# Minibinder substitutions against a CheW-like domain-containing protein

The target is a bacterial CheW-like domain-containing protein.

Target sequence: MPRAVICLHGGNRYAIPLSAVRRVTEMSYVSRVPRAPPSLLGIMNTQGRVACLVDLGPLVGLKARPARPEGKVVMLQRARGEVGIYVSEVAGIADLPAEARDLPERQGAAHAQVDSAEGPVKLIDPEQLQRAIDNLVEA

Starting minibinder: GKVELKFTVKTQDDKDRVLRFLASLLILSGDEDARRQAGDLFFELKKTEVTEPFDVIITVPAEMLINQ

Computed backbone of the complex, before any changes:
Amino acid sequence: MPRAVICLHGGNRYAIPLSAVRRVTEMSYVSRVPRAPPSLLGIMNTQGRVACLVDLGPLVGLKARPARPEGKVVMLQRARGEVGIYVSEVAGIADLPAEARDLPERQGAAHAQVDSAEGPVKLIDPEQLQRAIDNLVEA
Amino acid sequence: GKVELKFTVKTQDDKDRVLRFLASLLILSGDEDARRQAGDLFFELKKTEVTEPFDVIITVPAEMLINQ
């Protein structure tokens, strides 16, 4: 199993494969985008680079919630654009068990889970995550 | 190839539509110059009050038009 960034969001633990993550960074000021779906939180300027900030929640079947300044941004590896995923907290990096169980029902980009000492961890499919992000601007 | 797009902003609704379009470029464009333009225009337009009509001009890759 690949290494992953473990995120806390909406009362759940999510794993985003480390290969899909460019870096984890702090929140900065977010300018809202008119007419955007609730998951598109806005545009950040971080050290002279502009990035879109997207709430993980709706991408995994949860309702969107206002971002808190204590949250974290998981910047994704992308061929196009600069996109960060807002999560409530980053718990760290972990090696995941090799065997995963499919979720009883698909939850957006979350498709499977593994057990951990801290409880179940839902696995994010990075391709589904990136597609969901691209689809936000085509709604 | 690249194409030049011109948006005439007369109302707050026009401004909102252009801001939304600029955000889509930031997510979808693989062209760094287009993303830089979109970012700069987004923040400039966000601060601009619509008191009289004005134009917003951006050069984008032609393939952006195919995806719309």

All structures and changes in binding described here come from computation, not measurement.

## Step 1: R17A

Think of R17A as a neutral substitution for predicted binding. Binder Arg17, on helix 1, lies against target Arg35, placing like charges close together. Alanine gives up both the contact and the repulsion, and the two effects may cancel. Nearby, binder Arg20 moves toward target Arg35 and switches its hydrogen bond from the backbone of target Leu136 to that of Pro34. The starting design remains the current lead.

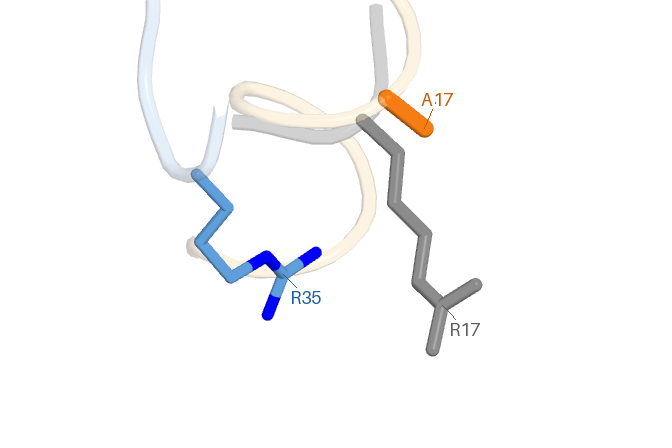
R17A beside target Arg35, with the old side chain in gray, the new one in orange and the target in blue. Each close-up shows one of several predicted models, with close polar atoms joined by dashes; the text goes by what most predictions agree on, which may be fewer bonds.

## Step 2: D16P

D16P likely makes a poorer binder than the current lead. Binder Asp16 rests on target Pro34, and the proline touches both Pro34 and Arg35. However, binder Asp13 loses its salt bridge to target Arg35, and binder Arg20 loses its hydrogen bond to target Leu136. Proline lacks the backbone NH that a helix relies on, so it may distort helix 1 and displace these neighbors.

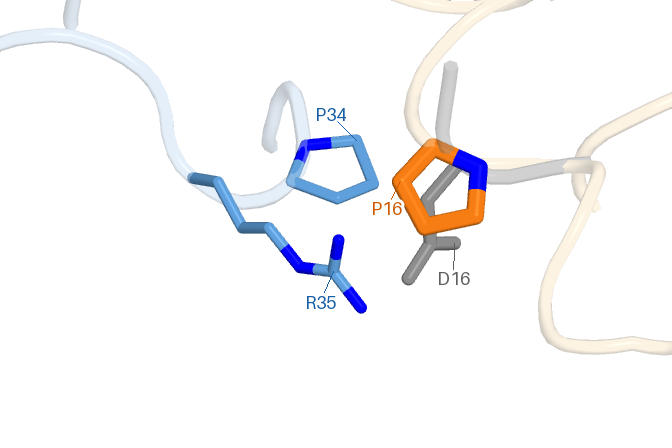
D16P with target Pro34 and Arg35.

## Step 3: I27D

Computed against the current lead, I27D is strongly negative for binding. Binder Ile27, near the end of helix 1, sits among target Cys52, Val83 and Val137 and makes a backbone hydrogen bond with target Arg78. The variant cannot be placed reliably on the target, so its contacts are unknown. A plausible cause is the cost of stripping water from a carboxylate to put it in such a nonpolar site.

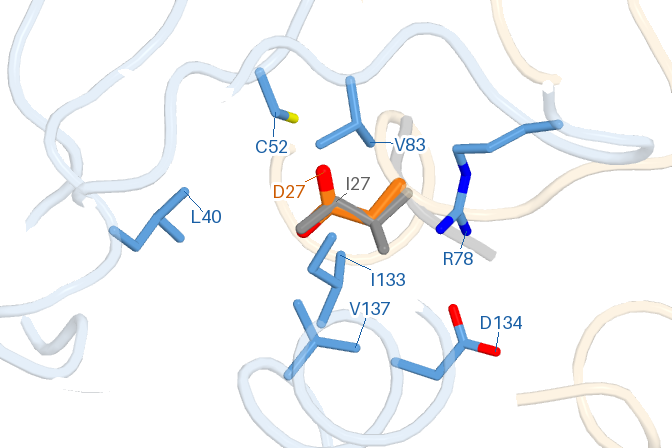
I27D overlaid on the current lead's pose, among target residues including Cys52, Arg78, Val83 and Val137.

## Step 4: R20M and F42E

Think of R20M with F42E as a predicted downgrade to binding. On helix 1, binder Arg20 touches target Arg35, Ala36 and Val137 and hydrogen-bonds to the backbone of Leu136. Methionine finds nonpolar partners in target Val33, Ala36, Leu40 and Val137 but cannot make that bond.

On helix 2, binder Phe42 covers target Val33 and Ile43. Glutamate keeps Ile43 and hydrogen-bonds to target Ser31, while the adjacent binder Phe43 comes away from target Ile43 and Val50. The lost aromatic packing may matter, but this step does not separate the two substitutions.

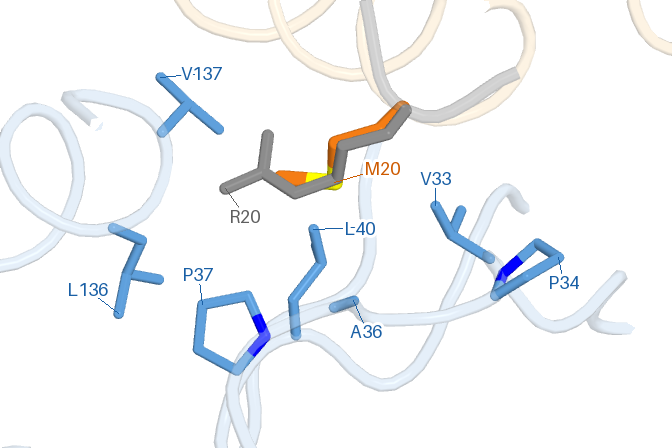
R20M with nearby target residues, including Val33, Ala36, Leu40, Leu136 and Val137.

## Step 5: L26H

With L26H, the design is expected to bind less well than the current lead. Binder Leu26, on helix 1, fits against target Ile43 and Val50. Histidine leaves Ile43, touches target Val50, Ala51, Cys52 and Glu82, and hydrogen-bonds to the Val50 backbone. These additions apparently do not make up for replacing leucine with a polar ring on a hydrophobic surface.

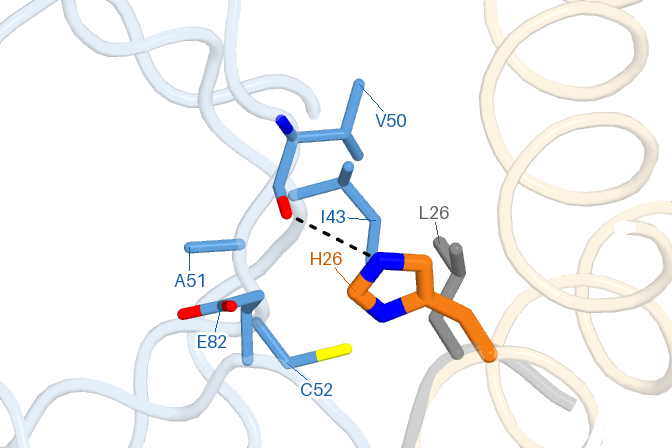
L26H with target Ile43, Val50, Ala51, Cys52 and Glu82.

## Step 6: S24T

For S24T, the computed outcome against the current lead is positive for binding. Binder Ser24, on helix 1, contacts target Val137, and threonine keeps the same partner. Its extra methyl group may fit more snugly against the nonpolar valine. S24T is carried forward in the new lead.

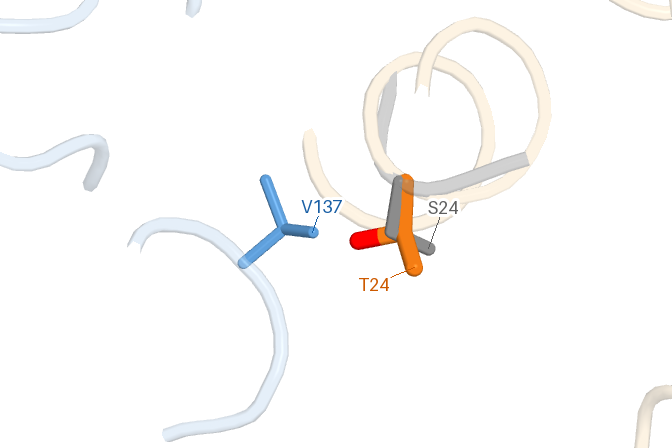
S24T beside target Val137.

## Step 7: K46A

Treat K46A as a large downgrade to predicted binding. Binder Lys46 reaches from helix 2 to hydrogen-bond with the backbone of target Arg32, whereas alanine only grazes target Ser31. Contacts also shift on helix 1, where binder Arg17 stops packing against target Arg35 and binder Arg20 leaves target Ala36. This suggests that the lysine helps set the position of the whole binder.

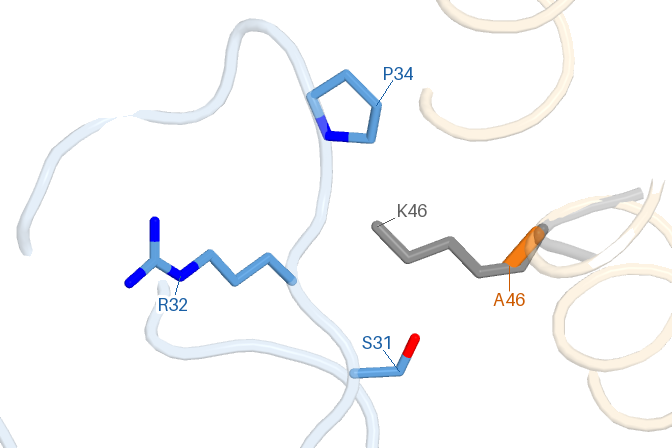
K46A with target Ser31, Arg32 and Pro34.

## Step 8: L26D and F42W

L26D with F42W likely gives a much poorer binder than the current lead. Binder Leu26 and Phe42 together cover target Val33, Ile43 and Val50, and the variant has no dependable modelled position on the target. Aspartate would bring charge to this nonpolar patch and tryptophan might crowd it, so either or both could be responsible.

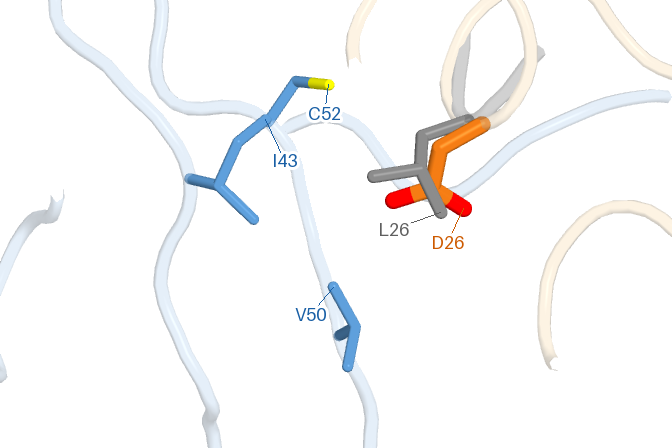
L26D superimposed on the current lead's pose, with target Ile43, Val50 and Cys52.

## Step 9: F43P

Set against the current lead, F43P computes as strongly negative for binding. Binder Phe43, on helix 2, lies on target Ile43 and Val50, while proline makes no lasting contact. On the other helix, binder Arg20 also loses its packing with target Ala36 and Val137. The substitution probably both removes a useful ring and disturbs the helix that carries it.

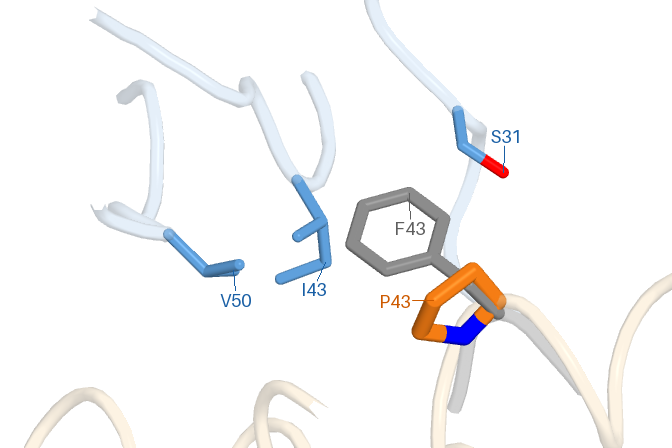
F43P with target Ser31, Ile43 and Val50.

## Step 10: R17Q and G30S

Think of R17Q with G30S as neutral for modelled binding. Binder Gln17 keeps the contact that arginine makes with target Arg35, without the like charge. In the loop after helix 1, binder position 30 only brushes target Ala79 and Arg80, whether it is glycine or serine. Together with R17A, this suggests that removing the charge at position 17 gains little. Neither substitution is kept.

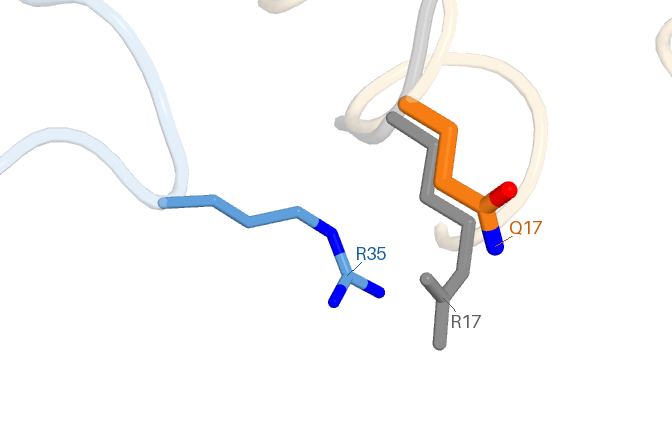
R17Q beside target Arg35.

## Step 11: K46G

K46G is predicted to make a poorer binder than the current lead. Glycine loses the lysine's hydrogen bond to the backbone of target Arg32 and finds no stable partner, and binder Arg17 again stops packing against target Arg35. Both replacements of Lys46 thus point to the value of its reach. The contacts do not settle why glycine, usually less suited to a helix, costs less than alanine.

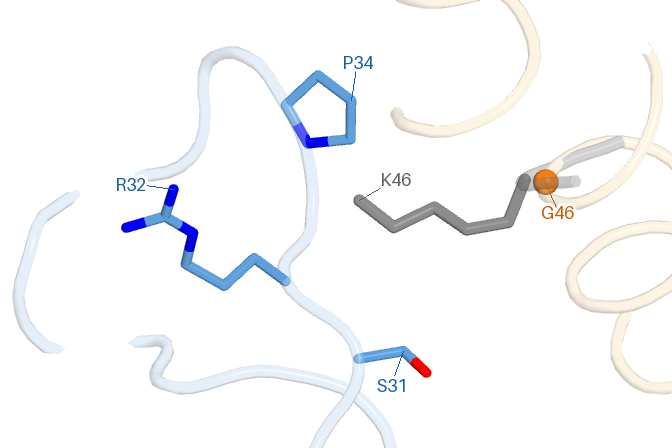
K46G with target Ser31, Arg32 and Pro34.

## Step 12: E44K and L65A

Computed against the current lead, E44K with L65A is positive for binding. Binder position 44 is on helix 2 and position 65 is on helix 3, and neither consistently touches the target before or after. The contacts therefore do not explain the gain. An effect on the binder's fold or overall charge is possible, but neither substitution can be credited alone. Both join S24T in the lead.

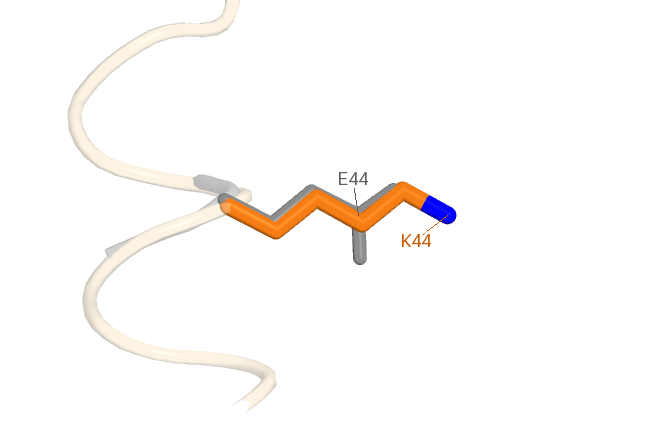
E44K on the binder, with no target residue near enough to show.

## Step 13: R20V

Read R20V as a downgrade to predicted binding. In the current lead, binder Arg20 spans target Arg35 and Val137 and hydrogen-bonds to the backbone of Leu136. Valine merely skims target Val33 and Pro34, and seems too short for the gap. The position may favor a long side chain with a polar tip, which would also fit the result for the pair containing R20M.

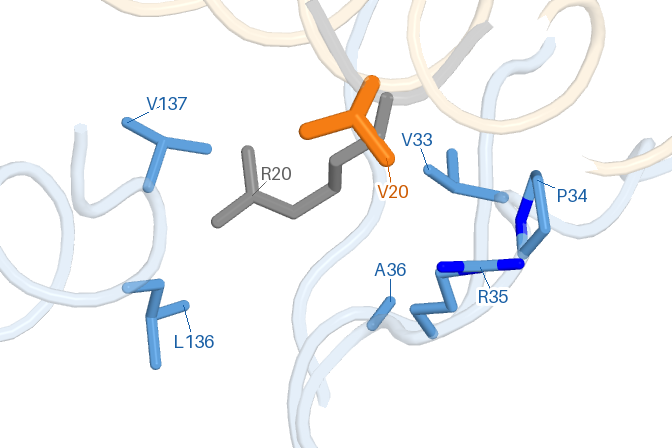
R20V with target Val33, Pro34, Arg35, Ala36, Leu136 and Val137.

## Step 14: D16M and F42M

With D16M and F42M, the design is expected to bind far less well than the current lead. Binder Asp16 ordinarily meets target Pro34, and binder Phe42 meets target Val33 and Ile43, but the variant's placement is too uncertain to give new contacts. Flexible methionine may be a poor stand-in for a flat ring, although the change at position 16 could also account for the loss.

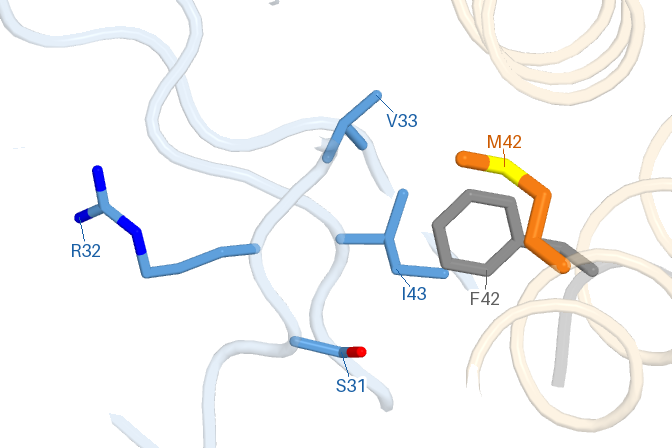
F42M with target Ser31, Arg32, Val33 and Ile43.

## Step 15: N67Y

The computed effect of N67Y, relative to the current lead, is positive for binding. Binder Asn67, on helix 3, has no regular partner on the target, whereas tyrosine lies against target Glu138. The larger ring probably extends the edge of the interface by covering part of that side chain. N67Y is carried forward.

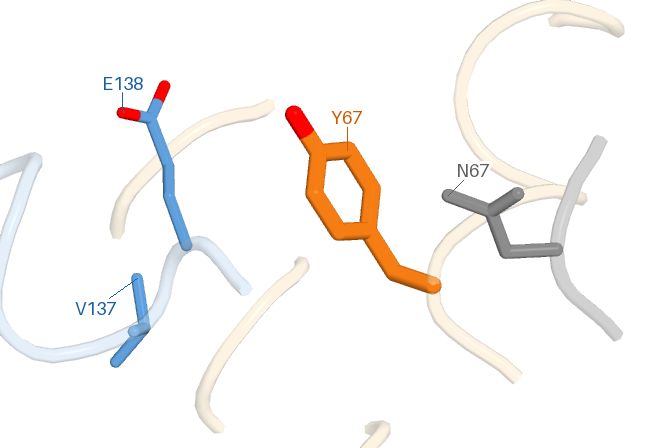
N67Y near target Val137 and Glu138, with the previous binder overlaid on the new pose.

## Step 16: D13R

Think of D13R as an expected downgrade to binding. Binder Asp13, on helix 1, forms a salt bridge with target Arg35, while arginine here holds no steady contact. Elsewhere, the binder's own Arg35 comes close to the like-charged target Arg49. Losing the salt bridge is the simplest explanation, and a new hydrogen bond from binder Arg20 to the backbone of target Arg35 apparently does not compensate.

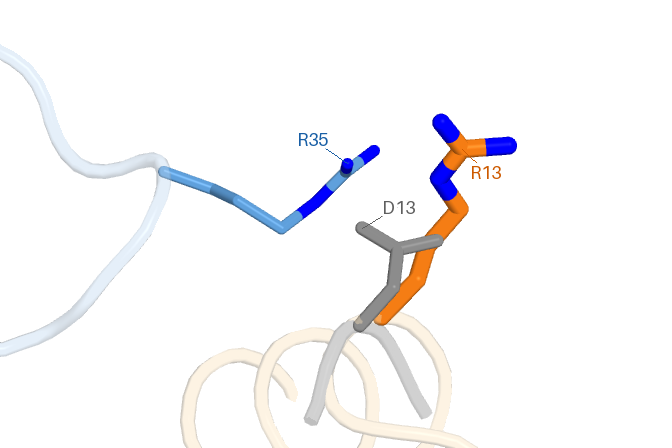
D13R beside target Arg35.

## Step 17: F43K

F43K likely yields a weaker binder than the current lead. The ring of binder Phe43 covers target Ile43 and Val50, but lysine makes only glancing contact with target Asn45. As with F43P, lost hydrophobic packing is the probable cause. Lysine suits a helix much better than proline does, which may be why the predicted penalty is smaller here.

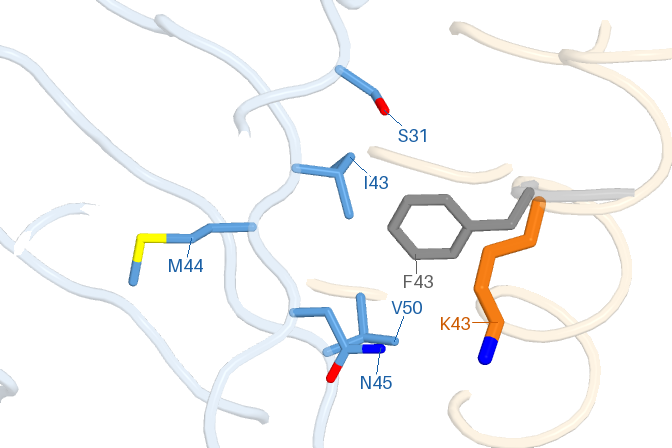
F43K with target Ser31, Ile43, Met44, Asn45 and Val50.

## The resulting design

The best design in the series carries S24T, E44K, L65A and N67Y. It is predicted to bind far better than the starting design, and its interface is modelled with confidence.

Final sequence: GKVELKFTVKTQDDKDRVLRFLATLLILSGDEDARRQAGDLFFKLKKTEVTEPFDVIITVPAEMAIYQ

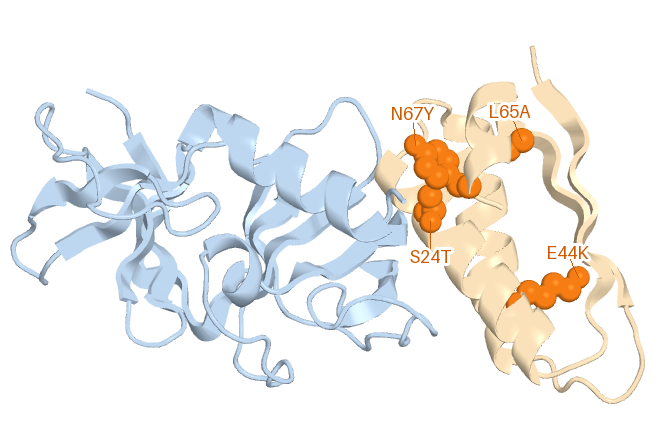
The final complex, with the target in pale blue, the binder in pale orange and the side chains that differ from the start as orange spheres.

## What this target wants from a binder

The predictions favor a hydrophobic center. Binder Ile27 sits against target Leu40, Cys52 and Val137, while binder Leu26 and Phe43 cover target Ile43 and Val50. Binder Phe42 extends this surface over target Val33, although it is only ever changed alongside another position. Next to target Val137, threonine is preferred to serine at binder position 24.

Around that center, the models favor an acidic residue at binder position 13 to pair with target Arg35, a long arginine at 20 to span target Arg35 and Val137, and a lysine at 46 to reach the backbone of target Arg32. Tyrosine at binder position 67 adds packing against target Glu138. Binder Lys44 and Ala65 are favored as a pair for reasons the contacts do not reveal, and position 17 tolerates alanine or glutamine.

The predictions argue against putting charged or polar side chains on the hydrophobic patches, placing proline in the contacting helices, reversing the charge of binder Asp13, and shortening binder Arg20 or Lys46.